Nanobody design against a DUF4878 domain-containing protein from Bacteroidota

Target sequence: MHQKSKYFAFLIIFLILLSSCRISQKKNSPEYVSYQFLSHFQQMEFDEAAKYGTENTKMLIMFFKNIIGMMPPEKRDSIQIPEANVEIKKCYVYENSAKCTYIANEKTDTLDLLKIEGKWLVDLKKESKKAEKL

Starting nanobody (numbered sequentially, like the target): QVQLVESGGGLVQPGGSLRLSCAASGFTFSKSSMSWVRQAPGEGFEWVSSILDDGAAKDGDSAKGRFTTSRDDAKNTLYLQMSNLQPEDTGVYYCATLRIYPDGSISYSWGQGTQVTVSS

Predicted starting complex, target first:
Amino acid sequence: MHQKSKYFAFLIIFLILLSSCRISQKKNSPEYVSYQFLSHFQQMEFDEAAKYGTENTKMLIMFFKNIIGMMPPEKRDSIQIPEANVEIKKCYVYENSAKCTYIANEKTDTLDLLKIEGKWLVDLKKESKKAEKL
Amino acid sequence: QVQLVESGGGLVQPGGSLRLSCAASGFTFSKSSMSWVRQAPGEGFEWVSSILDDGAAKDGDSAKGRFTTSRDDAKNTLYLQMSNLQPEDTGVYYCATLRIYPDGSISYSWGQGTQVTVSS
Repeated sequence: MHQKSKYFAFLIIFLILLSSCRISQKKNSPEYVSYQFLSHFQQMEFDEAAKYGTENTKMLIMFFKNIIGMMPPEKRDSIQIPEANVEIKKCYVYENSAKCTYIANEKTDTLDLLKIEGKWLVDLKKESKKAEKL
Repeated sequence: QVQLVESGGGLVQPGGSLRLSCAASGFTFSKSSMSWVRQAPGEGFEWVSSILDDGAAKDGDSAKGRFTTSRDDAKNTLYLQMSNLQPEDTGVYYCATLRIYPDGSISYSWGQGTQVTVSS
């Protein structure tokens, strides 16, 4: 009786470990990661968005957060933050890279991701498209 | 095309000083906020300082009291005056630009970096 009880407890622990791995894999897709990142970023929830970014993306988010935190309250409060309206359309995966098409604020754009140590992470471009606008 | 070119890095002994420059072109420098960030070998990025378009500046914890960030809008140049440098300050120093528009959109870019090495 005690011998069978030990095997049953071992089996339960093993099944718990398997369930945790499967839950992690559902949350480790380009679609899930892109949605989480964009939803938080759009709402200026930078600490949450950073969790889904590469080291370069974390640096850019820290940069944004620090600049916004330095702004006078009147200027900061005048920034219009849209309702969360992100829709991931399609992700194209090639090896350890992915590109996801999304719609936000009625505009279609793309988001690049890298798979690093088994995790999909958003990798923001070195510069935004608008950086070239006068 | 946006360009940010860092310079002024090099090898310096502990306690020494360096002045970094970041030459900017291809955007309206005077309306943009600027930052210095650094990365030590094998480490993540660390915020060094930021300066707004109105000249207000703030330093990160590790730079507090030793570094001075300034900008010259006439020359489109960002500066970092570093003093009392220590081996922990070793790394690649990047300048970055950011502009936030009233509609919440963001434009940004960052440079290729300049190496700072503090060693005896």

All structures and binding effects here come from computation, not from experiment.

Round 1. Problem: Binder G26 has no steady contact, S35 meets target F63, and Y108 lies against target L60, F64 and K126 to S128. Suppose G26I/S35N/Y108R were present. Would predicted binding be poorer? Solution: Yes, much poorer. I26 stays uninvolved and N35 still meets F63. R108 keeps the hydrogen bonds but loses packing on F64, K126 and E127, so the missing ring may contribute.

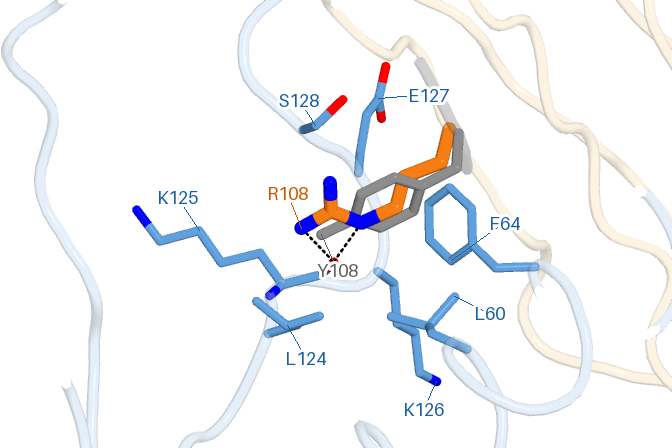
Y108R near target L60, F64 and L124 to S128, with the old side chain gray, the new one orange and target residues blue. Only one of the repeated predictions is pictured each time, with dashes for its possible hydrogen bonds; a bond that most other predictions lack is treated as absent in the text.

Round 2. Problem: Binder S35 rests on target F63, and L98 on target F64 and I67. Would you expect S35Y/L98Y to destabilise the complex? Solution: Yes, it is likely much less stable. No reliable pose emerges. Two added rings may overcrowd this hydrophobic helical face.

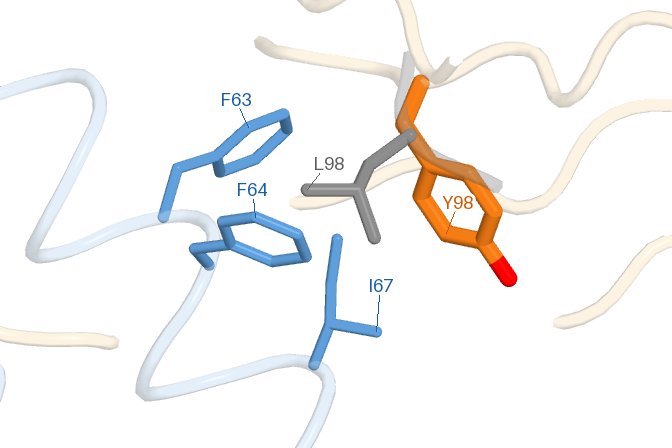
L98Y beside target F63, F64 and I67.

Round 3. Problem: Binder S35 and L98 sit against target F63, F64 and I67. How does S35K/L98G compare with the current lead? Solution: It probably underperforms by far. K35 brings a charge against F63, while G98 only grazes the target. Both changes plausibly suit a hydrophobic patch poorly.

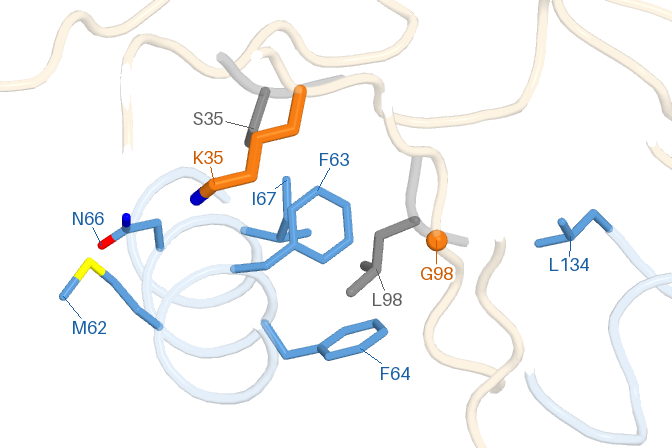
L98G and S35K near target F63, F64 and I67.

Round 4. Problem: Binder L52 touches target I67 and M70, I100 touches I68 and I79, and S109 hydrogen-bonds to E127. Would L52H/I100E/S109R be expected to raise or lower binding? Solution: Lower it sharply, most likely. The binder finds no dependable pose. Placing glutamate between two target isoleucines is one plausible cost.

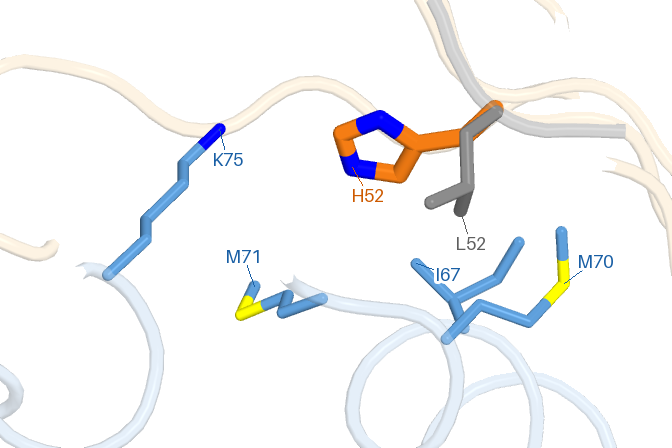
L52H beside target I67, M70, M71 and K75.

Round 5. Problem: Binder S33 contacts target I67, and Y101 brushes target I79. Would ordering S33L/Y101R give me a better predicted binder? Solution: No, a worse one. L33 still meets I67, and R101 grazes target E132. Binder L52 and I100 lose target I67 and I68 respectively, suggesting that leucine crowds its neighbours.

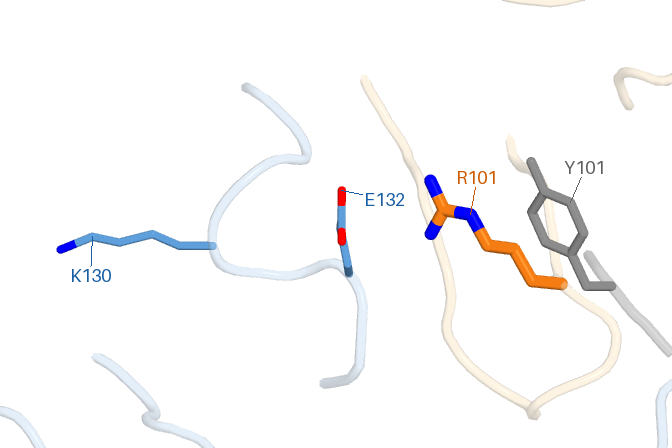
Y101R near target K130 and E132.

Round 6. Problem: Binder S105 and S107 skim the target's tail around K130. By your best estimate, does S105N/S107T strengthen, weaken or preserve binding? Solution: Preserves it, by this estimate, and the lead stays. N105 has no lasting contact and T107 remains peripheral, so these mild polar swaps probably disturb little.

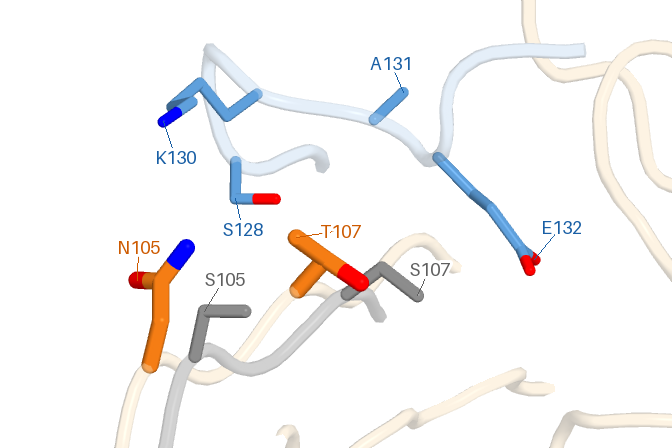
S107T and S105N near target S128 and K130 to E132.

Round 7. Problem: Binder L98 rests on target F64 and I67, and Y108 spans target L60, F64 and K126 to S128. Suppose L98A/Y108H were present. Would predicted binding be poorer? Solution: No, about as good as before, and the lead stays. A98 meets F63 and F64, while binder I100 picks up I67. H108 keeps tyrosine's packing partners, suggesting that another flat ring can serve here.

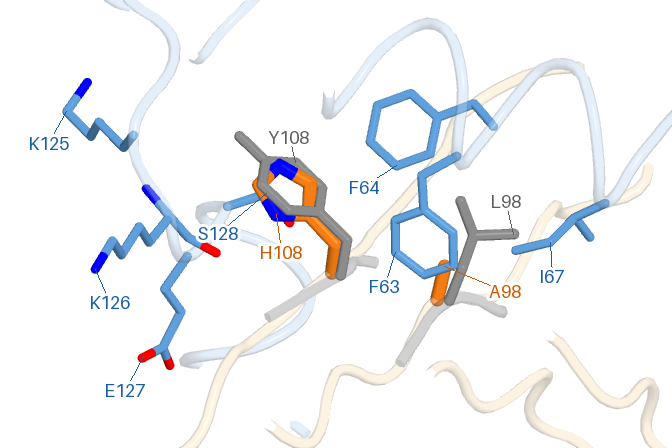
Y108H and L98A with target F63, F64, I67 and K125 to S128.

Round 8. Problem: Binder A57 grazes target M70, and S109 hydrogen-bonds to target E127. Would you expect A57G/S109Y to destabilise the complex? Solution: Yes, it is likely destabilised. G57 remains marginal. Y109 trades the E127 bond for one to the target's S128 backbone, and binder Y108 loses E127, perhaps because the added ring intrudes.

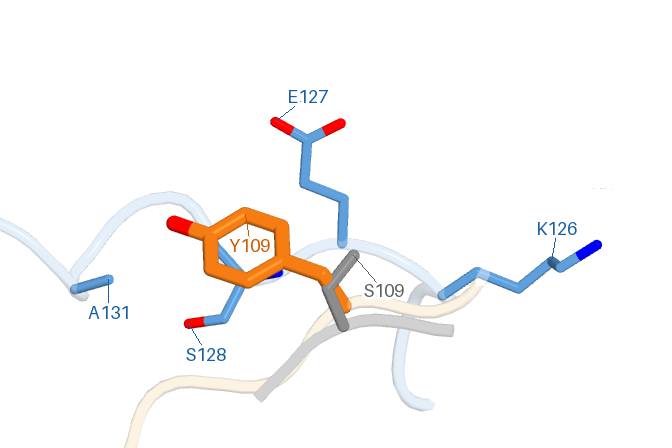
S109Y near target K126 to S128 and A131.

Round 9. Problem: Binder Y101 brushes target I79, G104 brushes M44, I79 and Q80, and S107 skims the target's tail. How does Y101K/G104L/S107G compare with the current lead? Solution: It probably falls far short. K101 gains a salt bridge to target E127, but binder I100 loses target I68 and Y108 loses E127. Moving a glycine within CDR3 may reshape the loop.

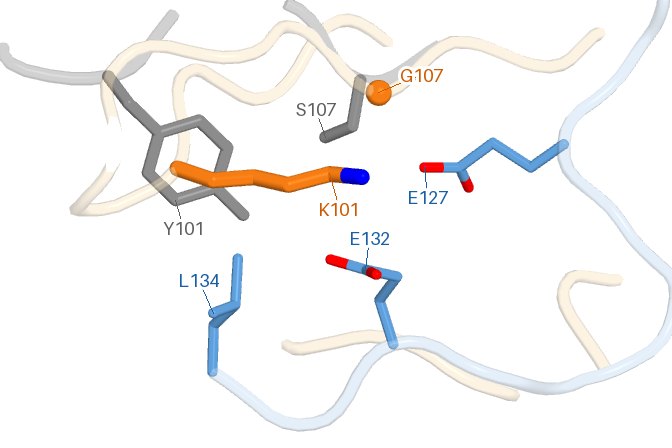
Y101K and S107G near target E127, E132 and L134, with the designs superimposed.

Round 10. Problem: Binder S50 touches target M70, and I106 lies against target F41 and F64. Would S50G/I106Y be expected to raise or lower binding? Solution: Raise it, most likely, and this becomes the lead. Y106 sets a ring against both phenylalanines. G50 makes little contact, but may leave room for binder W47, which now reaches M70. Either mutation could be responsible.

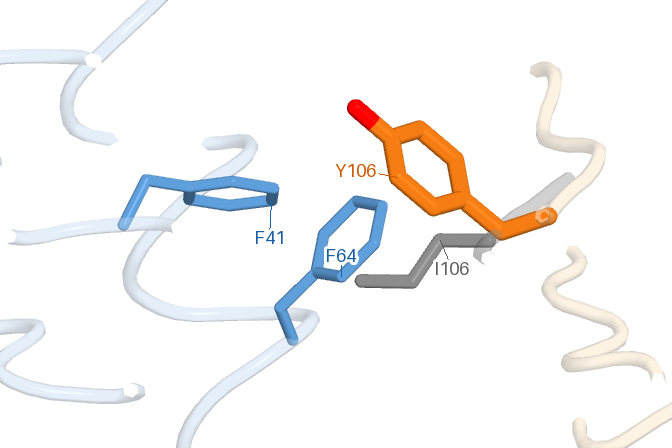
I106Y beside target F41 and F64.

Round 11. Problem: Binder T97 grazes target F63, and Y101 now lies against target K133 and hydrogen-bonds to its backbone. Would ordering T97H/Y101R give me a better predicted binder? Solution: Yes, and it becomes the lead. Both new residues make little contact, but binder I100 gains target F64 and G104 forms a backbone bond with target L134. CDR3 may settle better. Y101R also appeared in round 5, so its partner mutation or background evidently matters.

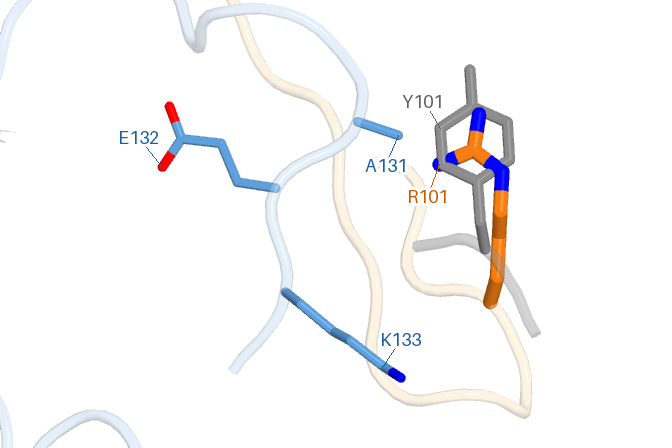
Y101R near target A131, E132 and K133.

Round 12. Problem: Binder L98 contacts target F63, F64 and I67, and G104 bonds to the target's L134 backbone. By your best estimate, does L98R/G104L strengthen, weaken or preserve binding? Solution: Weakens it greatly, by this estimate. No trustworthy pose remains. Arginine would bring charge into a hydrophobic cluster, and leucine may restrict the loop.

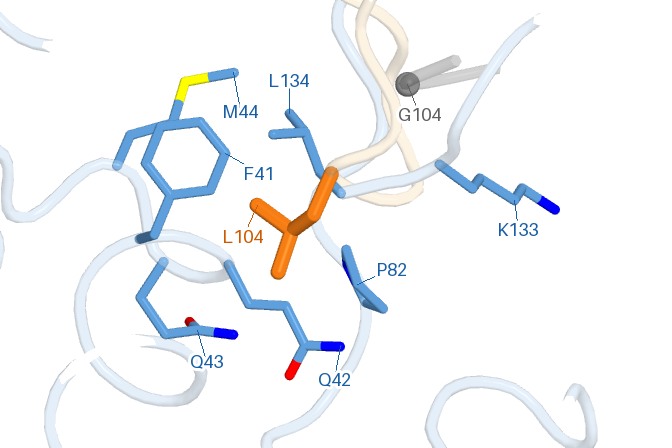
G104L near target F41 to M44, K133 and L134, with the designs superimposed.

Round 13. Problem: Binder R101 brushes target I79 and A131, and S107 brushes S128 and A131. Suppose R101P/S107G were present. Would predicted binding be poorer? Solution: Yes, far poorer. The binder shifts, P101 lands on target Q42, and binder S35 and V37 lose target F63 and M59 respectively. Altered backbone flexibility in CDR3 is a plausible cause.

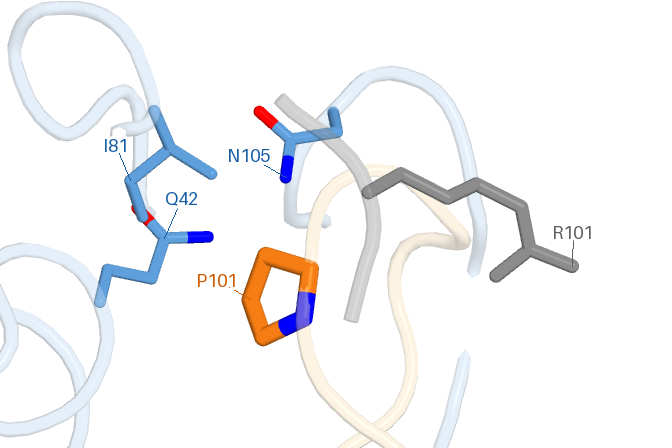
R101P near target Q42, I81 and N105, with the designs superimposed.

Round 14. Problem: Binder G50 grazes target I67 and M70, and S105 touches target K133. Would you expect G50F/S105E to destabilise the complex? Solution: No, stability likely stays about the same, and the lead is kept. F50 meets target F63, N66, I67 and M70, and E105 forms salt bridges with target K107 and K130. Binder W47 loses target M62 and N66, which may offset those gains.

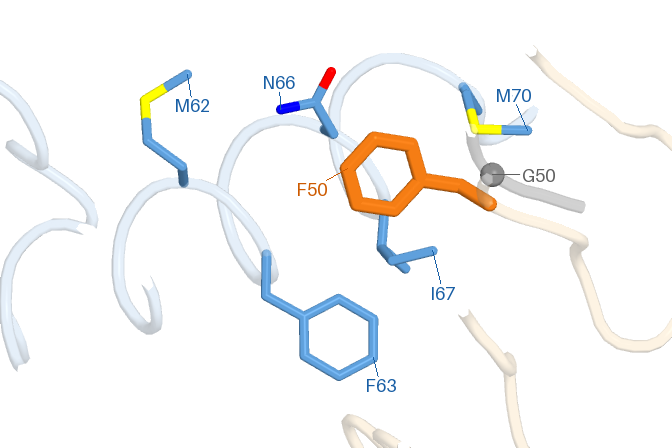
G50F among target M62, F63, N66, I67 and M70.

Round 15. Problem: Binder S35 meets target F63, L98 meets F63, F64 and I67, and S109 meets E127. How does S35R/L98F/S109N compare with the current lead? Solution: It probably underperforms by a wide margin. F98 adds target L60, but the binder moves, N109 leaves E127, and binder D53 loses its salt bridge to target K75. Extra bulk against F63 may force the shift.

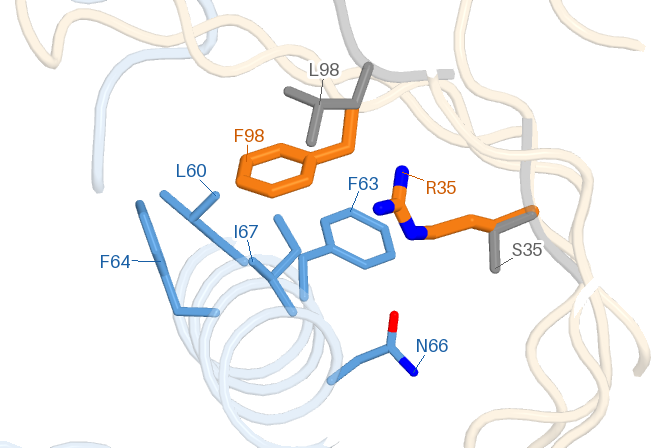
L98F and S35R near target L60, F63, F64 and I67, with the designs superimposed.

Round 16. Problem: Binder I51 and A57 skim target M70, and D103 skims target Q80 and K133. Would I51L/A57V/D103N be expected to raise or lower binding? Solution: Neither; binding likely stays unchanged, as does the lead. N103 gains a backbone hydrogen bond to K133, while L51 and V57 remain marginal. These edge positions seem to tolerate conservative swaps.

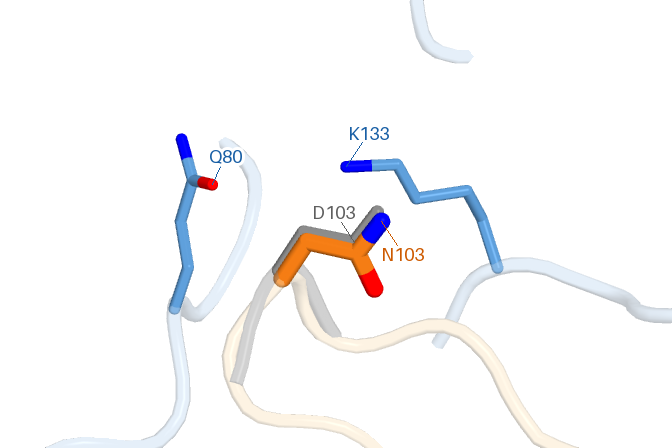
D103N near target Q80 and K133.

Round 17. Problem: Binder I100 contacts target F64, I68 and I79, and G104 bonds to the target's L134 backbone. Would ordering I100L/G104P give me a better predicted binder? Solution: No, a much worse one. The binder is displaced, L100 loses I79, and P104 moves onto target L38 and F41. Proline lacks a backbone NH and may prevent the turn that glycine allows.

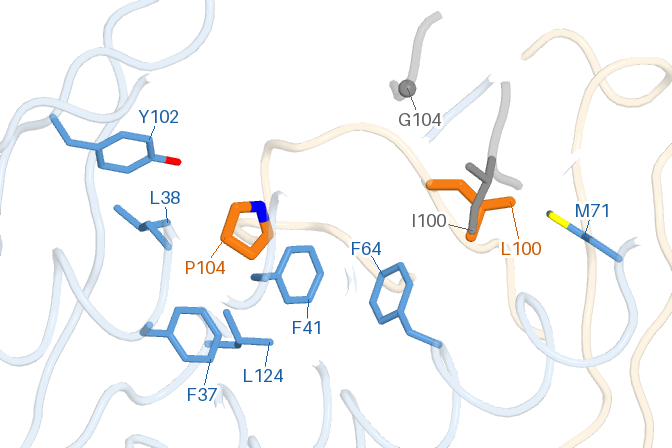
I100L and G104P near target L38, F41, F64 and M71.

Round 18. Problem: Binder T28 has no steady contact, A57 grazes target M70, and S107 grazes target S128 and A131. By your best estimate, does T28D/A57I/S107D strengthen, weaken or preserve binding? Solution: Strengthens it, by this estimate, and it becomes the lead. D107 hydrogen-bonds to the A131 backbone, and an acid may suit this lysine-rich tail. D28 stays uninvolved and I57 marginal, though neither can be ruled out as a contributor.

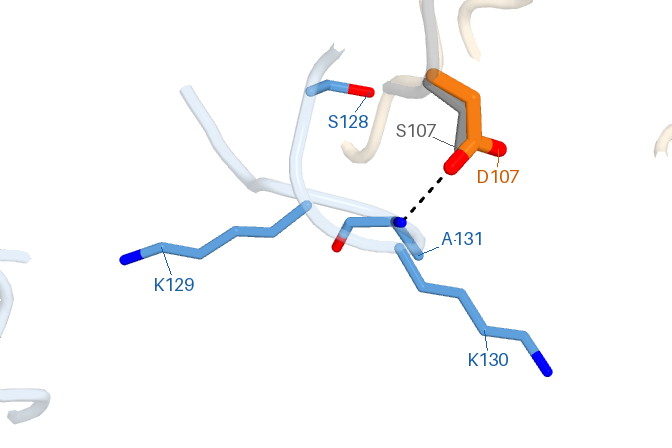
S107D beside target S128 to A131.

The best design overall carries T28D/S50G/A57I/T97H/Y101R/I106Y/S107D from rounds 10, 11 and 18, and is predicted to bind far better than the start.

Final sequence: QVQLVESGGGLVQPGGSLRLSCAASGFDFSKSSMSWVRQAPGEGFEWVSGILDDGAIKDGDSAKGRFTTSRDDAKNTLYLQMSNLQPEDTGVYYCAHLRIRPDGSYDYSWGQGTQVTVSS

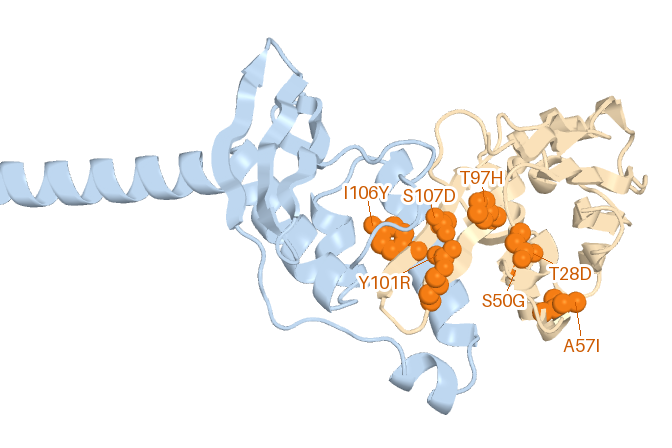
The final complex, with the target pale blue, the binder pale orange and the mutated side chains as orange spheres.

What does this target want? The predictions favor hydrophobic cover for its helical face of M59, F63, F64, I67 and M70, supplied by binder V37, F45, W47, L52, L98, I100 and W110. They favor small residues at binder 33 and 35, leucine or alanine at 98, and isoleucine at 100. Binder D53 adds a salt bridge to target K75.

Along the target's tail, they favor rings at binder 106 and 108 that also reach target F64, with glycine at 104, aspartate at 107 and serine at 109 helping to keep the loop hydrogen-bonded to the tail's backbone.

They disfavor bulk or charge at binder 35 and 98, charge at 100, proline at 101, glycine at 107 and replacement of G104. New salt bridges alone do not ensure a predicted gain. Because every round combines mutations, each single-position preference remains an inference.